# Fitting a nanobody to an acidic helix and its neighboring strand

The site on this Lacticaseibacillus hydrocarbon binding protein posed a mixed chemical problem. A helix crowded with carboxylates lay beside a strand of mostly small or nonpolar side chains, so a nanobody had to cover both while paying for the water stripped from the charged groups.

Target sequence: MANSYKDLLNLSATGPLFGQLMLRDLLLPDLLGQETESITYWAGRSLARRLPVVEDDLTELFARVGFGILTPATSKRHQRMYTLSGTTVETRIANFEAPDFRIEAGFLAQSLQQELGCVVEAHETVDRHKKTITLTAVIDEKTPQPKTESHISLAEL

Starting nanobody (VHH): EVQLVESGGGLVQPGGSLRLSCAASGFNFEYKIMSWVRQAPGKGLEWIGRIDLNGDTAYNPSLKSLVTISRDNSKNTLYLQMNSLRAEDTATYYCARVPWYDEDNDEYNLLGMKYWGQGTTVTVSS

Modelled complex:
């Protein structure tokens, strides 16, 4: 634990990225313990309720908040898959054995759920060779949920 | 409002080259994945390719050797370079905010499709 914080100082990352790594990958798990993954998934869903954007705007929002570059991939009736990539993602994968991407998964799941009006859950899969994440959103069209009535327009910011 | 305006189409001889442009406004262009699509007379839509925020591209495998997509974020402009044009490339070409292609059904993911330009027509004829 203490040596993990010291090891962070040896990273080539500086500024905002260094702060994100310290908070997301060291401090937050240290504070939350065994419940980290469930809490961060829920936190991601809560954040999406406060930042309601349509799916078409998710790539922009992910880039602007520093989650990474979210690129849509294969889409089927009951699931949608996305690749999460970029420097932030690569650095986190390279420097941690099990970096937590549950905030991103929860954010994606809730964003789709409140747009589609049905249950959506998501999970992440790490590709350590490509240093990317696959986010898979699973859609249950038969279980209704509230839709958001208004979305943030990123074009107006 | 979101606007996409294609230009640069016209008549070109087989074997020729052409560069299409798409002027974008009303949204943060630099943060959007952009696509080119085309529709030949009497045919369905055909996805050409896309370009992401970093300039990384993905192409329809059947067109990959013939096309190059690029972007200039300082001018809010998307480009399509086409080379070695053939009569079968005669189509109306559209830029769009359509970030993916359904490989299983050879069609667009309609859930993300909201914005298209008017199109620019390319005719390849001797």
């Amino acid at each position: 634990m203490a040596n993990s914080y010291k090891d962070l100082l040896n990273l080539s990352a500086t500024g905002p990225l260094f702060g994100q790594l310290m908070l997301r990958d060291l401090l937050l798990p240290d504070l939350l313990g065994q419940e980290t993954e469930s809490i961060t998934y829920w936190a991601g869903r809560s954040l999406a309720r406060r930042l309601p954007v349509v799916e078409d705007d998710l790539t922009e929002l992910f880039a602007r908040v520093g989650f990474g570059i979210l690129t849509p991939a294969t889409s089927k009736r009951h699931q949608r898959m996305y690749t999460l990539s970029g420097t932030t993602v690569e650095t986190r994968i390279a420097n941690f054995e099990a970096p937590d991407f549950r905030i991103e998964a929860g954010f994606l799941a809730q964003s789709l759920q409140q747009e589609l009006g049905c249950v959506v859950e998501a999970h992440e899969t790490v590709d350590r060779h490509k240093k990317t994440i696959t986010l898979t959103a699973v859609i249950d069209e038969k279980t209704p949920q509230p839709k958001t009535e208004s979305h943030i327009s990123l074009a107006e910011l | 409002e979101v606007q996409l305006v294609e230009s640069g189409g016209g008549l070109v001889q087989p074997g020729g080259s052409l560069r299409l442009s798409c002027a974008a406004s009303g949204f943060n262009f630099e943060y959007k994945i952009m696509s080119w699509v085309r529709q030949a007379p009497g045919k369905g839509l055909e996805w050409i390719g896309r370009i992401d925020l970093n300039g990384d591209t993905a192409y329809n495998p059947s067109l990959k050797s013939l096309v190059t997509i690029s972007r200039d974020n300082s001018k809010n402009t998307l480009y399509l370079q086409m080379n070695s044009l053939r009569a079968e490339d005669t189509a109306t070409y559209y830029c769009a905010r359509v970030p993916w292609y359904d490989e299983d059904n050879d069609e667009y993911n309609l859930l993300g499709m909201k914005y298209w330009g008017q199109g620019t027509t390319v005719t390849v004829s001797s």

Numbering runs sequentially along each chain and follows no antibody scheme. Nothing here was measured: the structures were predicted, and each effect on binding was a computed judgment of the modelled interface.

At the start, the binder's CDR1 lay against the helix. Its N28 hydrogen-bonded to target E60 and the L154 backbone, its Y31 rested on target E60, A63 and R64, and its K32 paired with target D57 and E60. Binder I33, L53 and N54 covered the patch formed by target T59, I69 and T71. From CDR3, R97 formed a salt bridge with target D56, and W100 leaned on target P72 and S75. Each mutant was built on the best design so far and compared with it.

## Y108N/L111I

The double mutant Y108N/L111I was disfavored by the calculation. In the binder's CDR3, Y108 had made no consistent contact and L111 had only grazed target E55. The mutant could not be placed reliably, and such sparse contacts did not explain the loss.

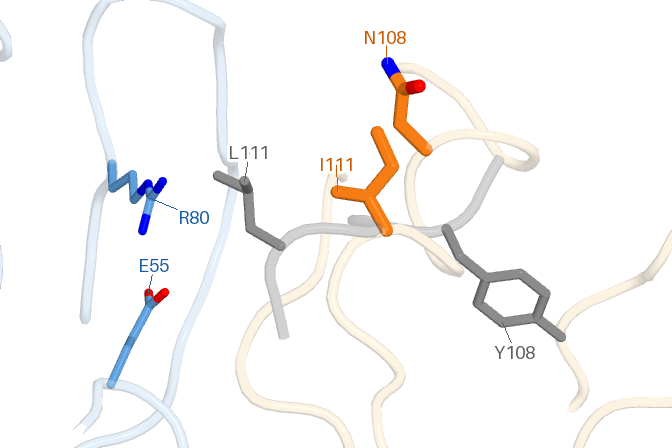
Y108N/L111I overlaid on the earlier pose near target E55 and R80, with old side chains gray, new ones orange and target residues blue. These views use one predicted model apiece and draw its polar contacts as dashes; the text follows the consensus of the predictions, so the two can differ.

## L53Q

With L53Q in CDR2, predicted binding was reduced. The leucine had nestled against target T59 and I69, whereas the glutamine mutant had no dependable pose. An amide probably made a poor substitute against these methyl-bearing side chains, and the starting design was kept.

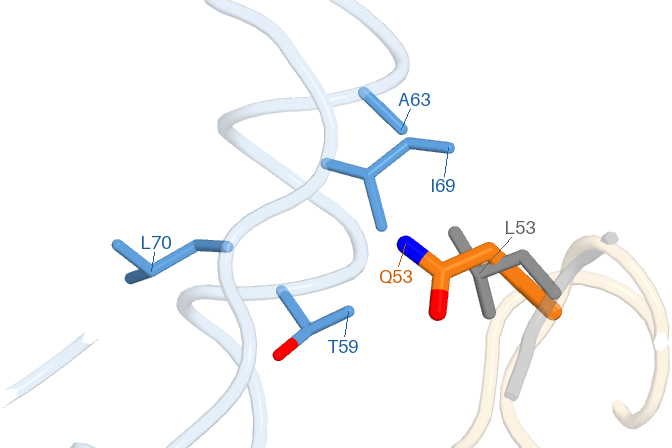
L53Q overlaid on the earlier pose, with target T59, A63, I69 and L70.

## K32R

K32R in CDR1 improved predicted binding and was carried forward. The lysine had formed salt bridges with target D57 and E60 and a hydrogen bond to the D56 backbone. Arginine kept these and also engaged the D56 carboxylate, while binder W100 gained contact with target R80. The broad guanidinium group likely spanned the acidic cluster better than a compact ammonium group could.

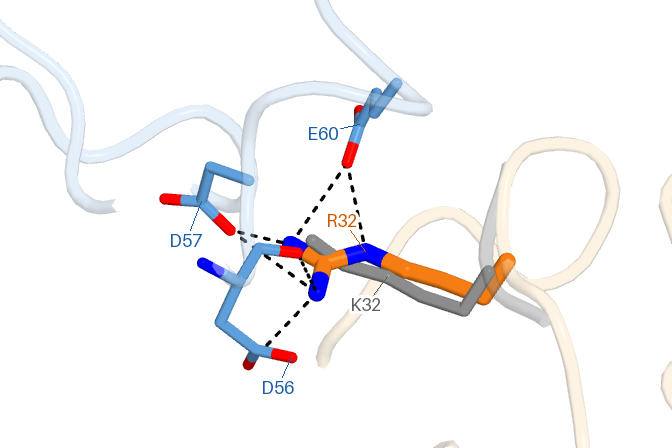
K32R beside target D56, D57 and E60.

## R32H/I33A

R32H/I33A was strongly disfavored by the calculation. Binder R32 had held the acidic cluster and I33 had lain on target T59 and T71, but no trustworthy pose emerged for the mutant. Histidine is shorter than arginine and mostly neutral, and alanine offers little packing surface, so either mutation could have been responsible.

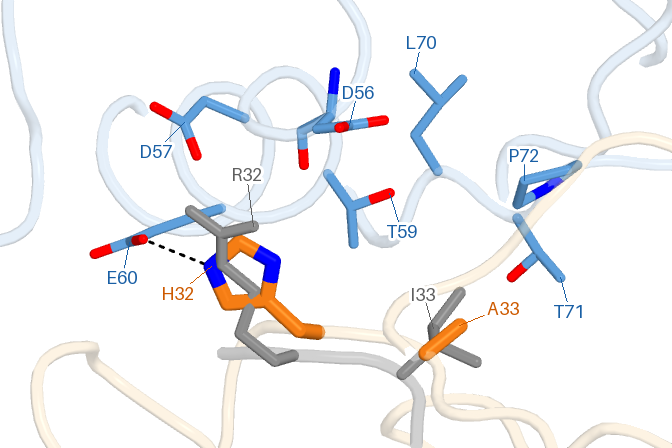
R32H/I33A with target D56, D57, T59, E60 and T71.

## Y31R

After Y31R, predicted binding was greatly reduced. The binder's tyrosine had stretched across target E60, A63 and R64, and the arginine mutant's placement was uncertain. Although the helix was acidic, a cation here may have been repelled by target R64, besides giving up the flat face of the ring.

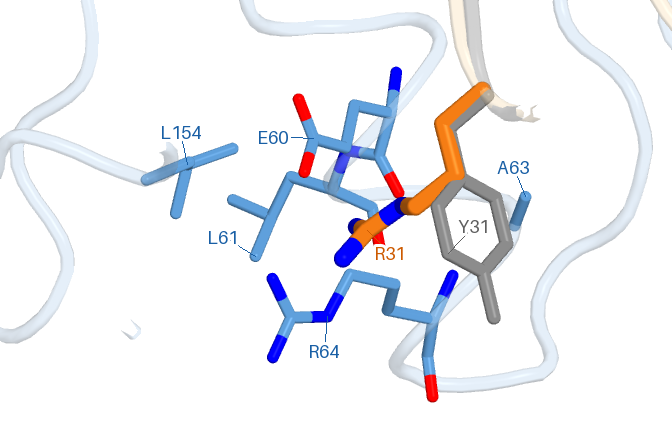
Y31R overlaid on the earlier pose near target E60, A63 and R64.

## R32Y/E103D

Pairing R32Y with E103D sharply reduced predicted binding and left the pose unresolved. Tyrosine removed the charge facing target D56, D57 and E60, while binder E103 in CDR3 had merely brushed target T74. The lost salt bridges seemed the likelier cause, though this pair could not establish that.

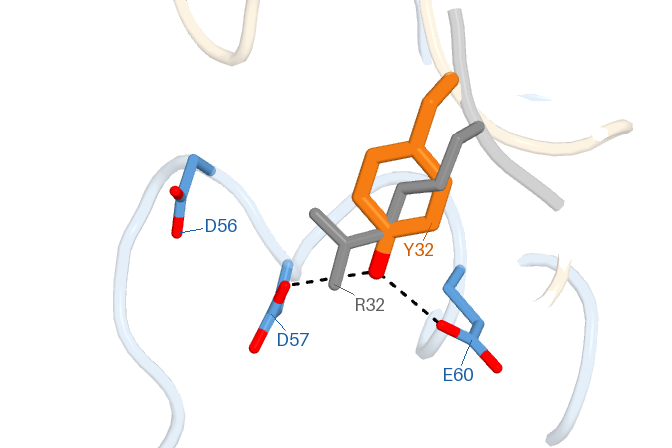
R32Y beside target D56, D57 and E60.

## Y31F/D52L

Y31F/D52L was favored by the calculation, and both mutations joined K32R in the best design so far. Phenylalanine covered target E60, A63 and R64 just as tyrosine had. In CDR2, D52 had lacked a stable contact, and leucine came lightly against target I69, T71 and S85. Removing a charge beside this uncharged patch plausibly helped, but neither mutation was tested alone.

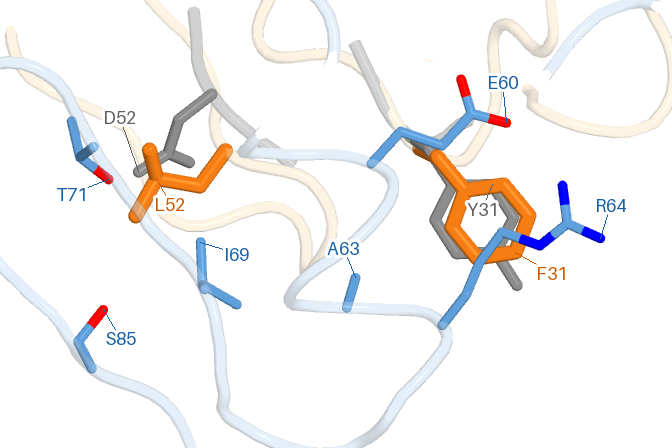
Y31F/D52L with target E60, A63, R64, I69, T71 and S85.

## N54E/E103D

For N54E/E103D, predicted binding was reduced. Binder E54 retained the asparagine's contact with target I69, reached G86 and hydrogen-bonded to T87. Binder E103, however, had by now settled against target T74 and K76, forming a salt bridge with the lysine, and the shorter aspartate lost these contacts. That loss may have outweighed the additions in CDR2, or the new charge there may have carried its own cost.

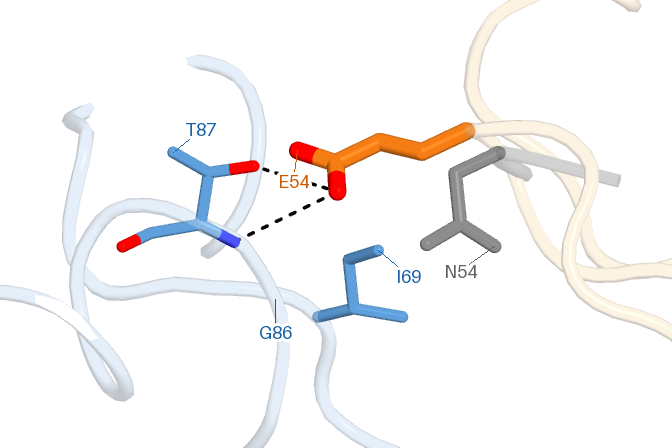
N54E with target I69, G86 and T87.

## F31Y/R32K/E103V

The triple mutant F31Y/R32K/E103V was disfavored by the calculation. The ring at binder position 31 kept its partners, but K32 lacked arginine's salt bridge to target D56 and its packing against D57. Binder V103 lay on target A73 and T74, giving up the ion pair with K76. Weaker charge pairing at either end of the interface was a reasonable explanation.

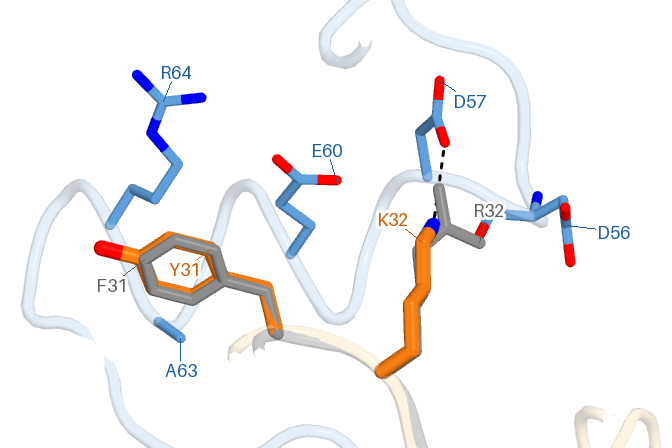
F31Y/R32K with target D56, D57, E60, A63 and R64.

## N28W/F31Y/N54Y

N28W/F31Y/N54Y brought a large reduction in predicted binding, with no credible pose. Binder N28 had hydrogen-bonded to target E60 and the L154 backbone, the binder's F31 had covered the helix, and its N54 had touched target I69. Bulky rings may not have fitted where the asparagines sat. Tyrosine at 31 was a less likely culprit, having fitted before.

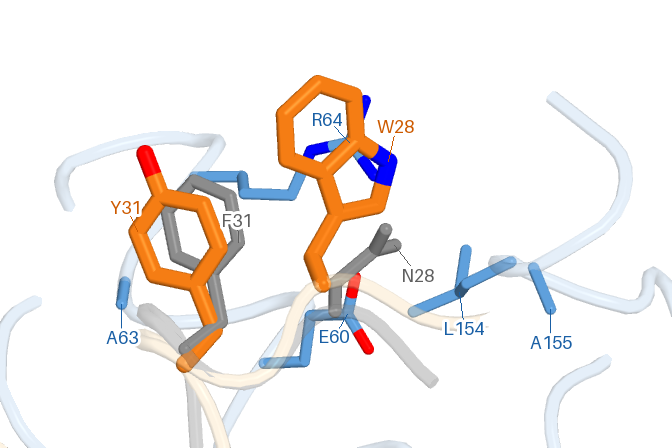
N28W/F31Y with target E60, A63, R64, L154 and A155.

## N28S/I33Q/L52T

Together, N28S/I33Q/L52T were heavily disfavored by the calculation, and the mutant's orientation was uncertain. Serine may have been too short to bridge target E60 and L154 as asparagine had. The other mutations put polar groups where binder I33 and, more loosely, L52 had met the surface around target T71. Their separate costs could not be told apart.

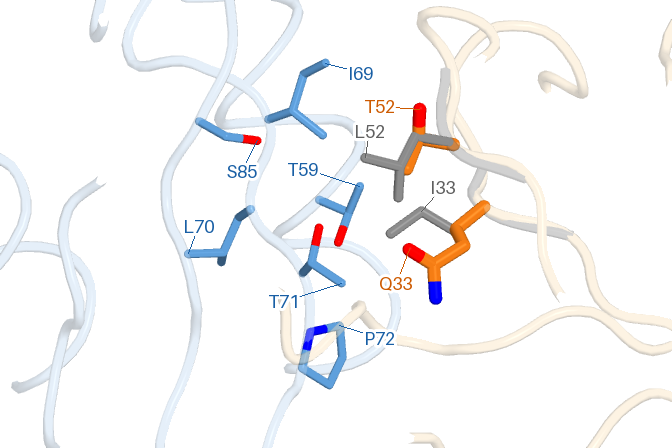
I33Q/L52T overlaid on the earlier pose, with target T59, I69, T71 and S85.

## R32K/A58N

R32K/A58N reduced predicted binding. Lysine again gave up the salt bridge to target D56 and the packing on D57, while binder position 58 in CDR2 made no lasting contact as either residue. A new hydrogen bond from binder R50 to the target P72 backbone evidently did not compensate. The result agreed with the earlier preference for arginine.

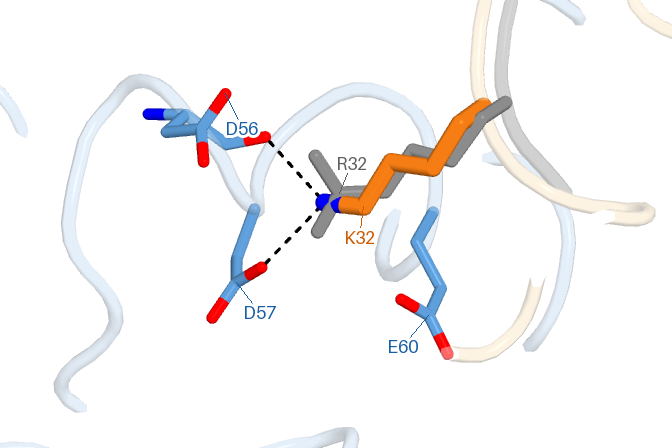
R32K beside target D56, D57 and E60.

## R32Y/L52D/L53I

With R32Y/L52D/L53I, predicted binding was greatly reduced. Binder Y32 lay against target D56 and E60 and hydrogen-bonded to D57 and E60, replacing ionic contacts with neutral ones. Binder D52 pressed a charged side chain against target T71, and I53 only skimmed the patch that leucine had covered. Some contacts appeared elsewhere, including binder R97 with target D57, but CDR1 lost those from N28 to target L154, F31 to target R64 and I33 to target T59. The damage was probably shared.

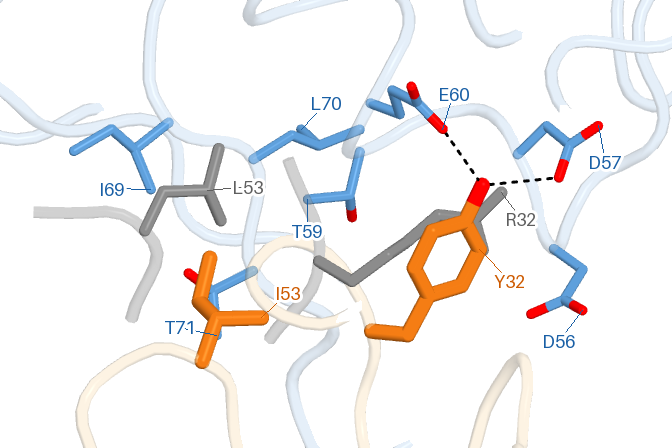
R32Y/L53I with target D56, D57, T59, E60, I69 and T71.

## N28I/R32N/R97N

N28I/R32N/R97N was strongly disfavored by the calculation and yielded no reliable complex. It removed the binder's amide that had bonded to target E60, along with both arginines that had paired with the acidic cluster. Little was presumably left to repay the desolvation of those carboxylates.

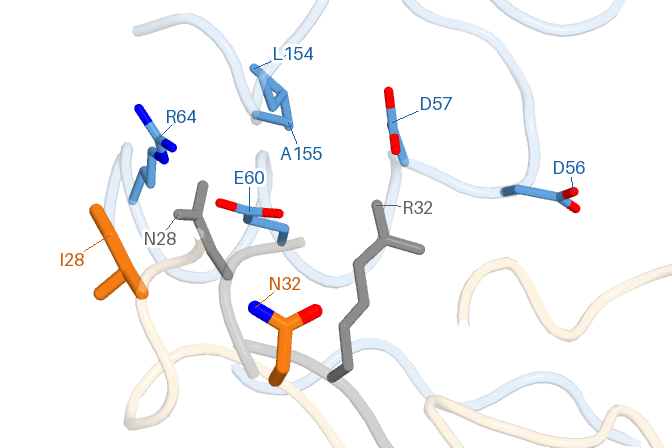
N28I/R32N with target D56, D57, E60, R64 and L154.

## F31Y/R32Y/Y101F

F31Y/R32Y/Y101F left predicted binding essentially unchanged and was not carried forward. The pose shifted, with binder Y31 trading target R64 for T59 and binder Y32 hydrogen-bonding to target D57 and E60. In CDR3, Y101 had been in marginal contact with the strand, whereas F101 lay along target P72, A73 and T74 and made a backbone hydrogen bond with S75. Binder R97 also reached target D57, and binder I33 moved onto target P72. These gains may have offset the missing arginine.

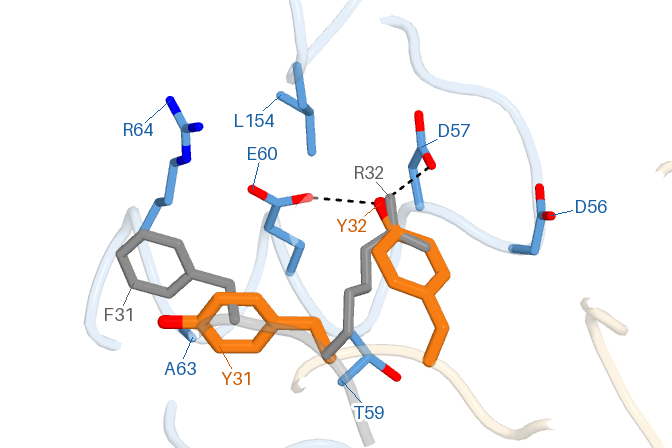
F31Y/R32Y with target D56, D57, T59, E60, A63 and R64.

## R32Y

On its own, R32Y was strongly disfavored by the calculation, and no convincing pose was found. This isolated the cost of replacing the arginine that had paired with target D56, D57 and E60. It also implied that F31Y, Y101F or both had compensated in the preceding mutant.

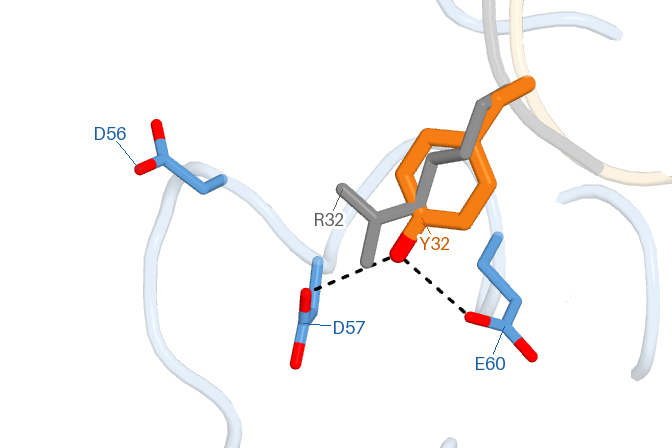
R32Y with target D56, D57 and E60.

## F27M/F31Y/K114R

With F27M/F31Y/K114R, predicted binding was greatly improved, making this the best design so far. Binder F27 in CDR1 and K114 in CDR3 had made no persistent contact. Now M27 grazed target A155, R114 grazed target V54 and D56, and Y31 kept the ring's usual partners.

Elsewhere in CDR3, V98 gained target P72, D104 gained target K76, and W100 exchanged target E55 for A73. The light direct contacts hardly explained so large an effect. The mutations may have helped seat the loops, but none could be credited individually.

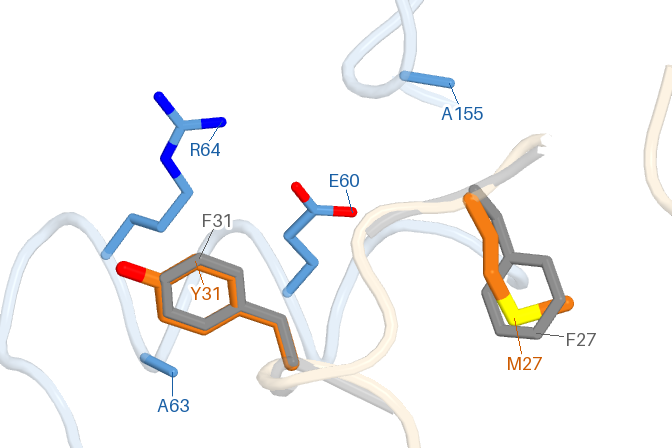
F27M/F31Y with target E60, A63, R64 and A155.

## R32Y/N54S/R114K

R32Y/N54S/R114K sharply reduced predicted binding. In a shifted pose, binder Y32 again offered target D57 and E60 hydrogen bonds in place of salt bridges. Binder S54 lost target I69, and binder K114 paired with target E115 instead of lying near D56. CDR1 also lost its contacts with target L154 and R64, despite some gains nearby. Given the single mutant, R32Y probably accounted for much of the decline.

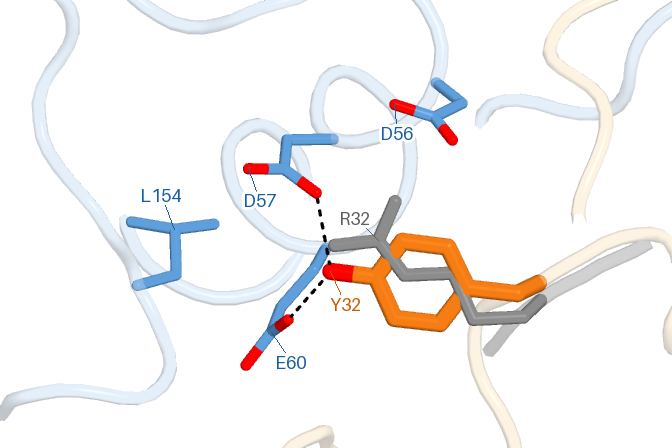
R32Y with the earlier binder overlaid on the new pose, near target D56, D57, E60 and L154.

## The final design: F27M/K32R/D52L/K114R

The best design overall carried F27M/K32R/D52L/K114R, with position 31 back at its original tyrosine. Its predicted binding was greatly improved over the start, and its interface was modelled with confidence.

Final sequence: EVQLVESGGGLVQPGGSLRLSCAASGMNFEYRIMSWVRQAPGKGLEWIGRILLNGDTAYNPSLKSLVTISRDNSKNTLYLQMNSLRAEDTATYYCARVPWYDEDNDEYNLLGMRYWGQGTTVTVSS

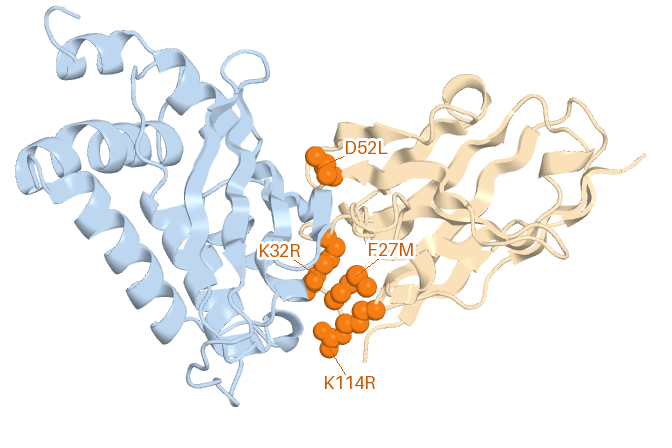
The final complex, with the target pale blue, the binder pale orange and the side chains of F27M/K32R/D52L/K114R as orange spheres.

## What this target wants from a binder

At the acidic helix, the predictions favored arginine at binder position 32, spanning target D56, D57 and E60, with binder R97 also pairing with D56. Beside it they favored an aromatic ring at binder position 31, either tyrosine or phenylalanine, and retained a hydrogen-bonding asparagine at 28.

Over target T59, I69 and T71, the preferred designs had aliphatic side chains at binder positions 33, 52 and 53, flanked by N54. Farther along the strand, binder W100 supplied broad packing, Y101 and E103 made backbone hydrogen bonds, and E103 was long enough to pair with target K76. Binder M27 and R114 belonged to the favored combination, although, like L52, they were never tested alone.

The predictions argued against arginine at binder position 31, glutamine at 53, and lysine or neutral residues at 32, where tyrosine broke even only alongside other mutations and a shifted pose. Less directly, combined mutants counted against bulky residues at 28, small or polar ones at 33, and shorter ones at 103. Overall, the calculation favored positive charge aimed squarely at the carboxylates, with aromatic and aliphatic packing preserved around it.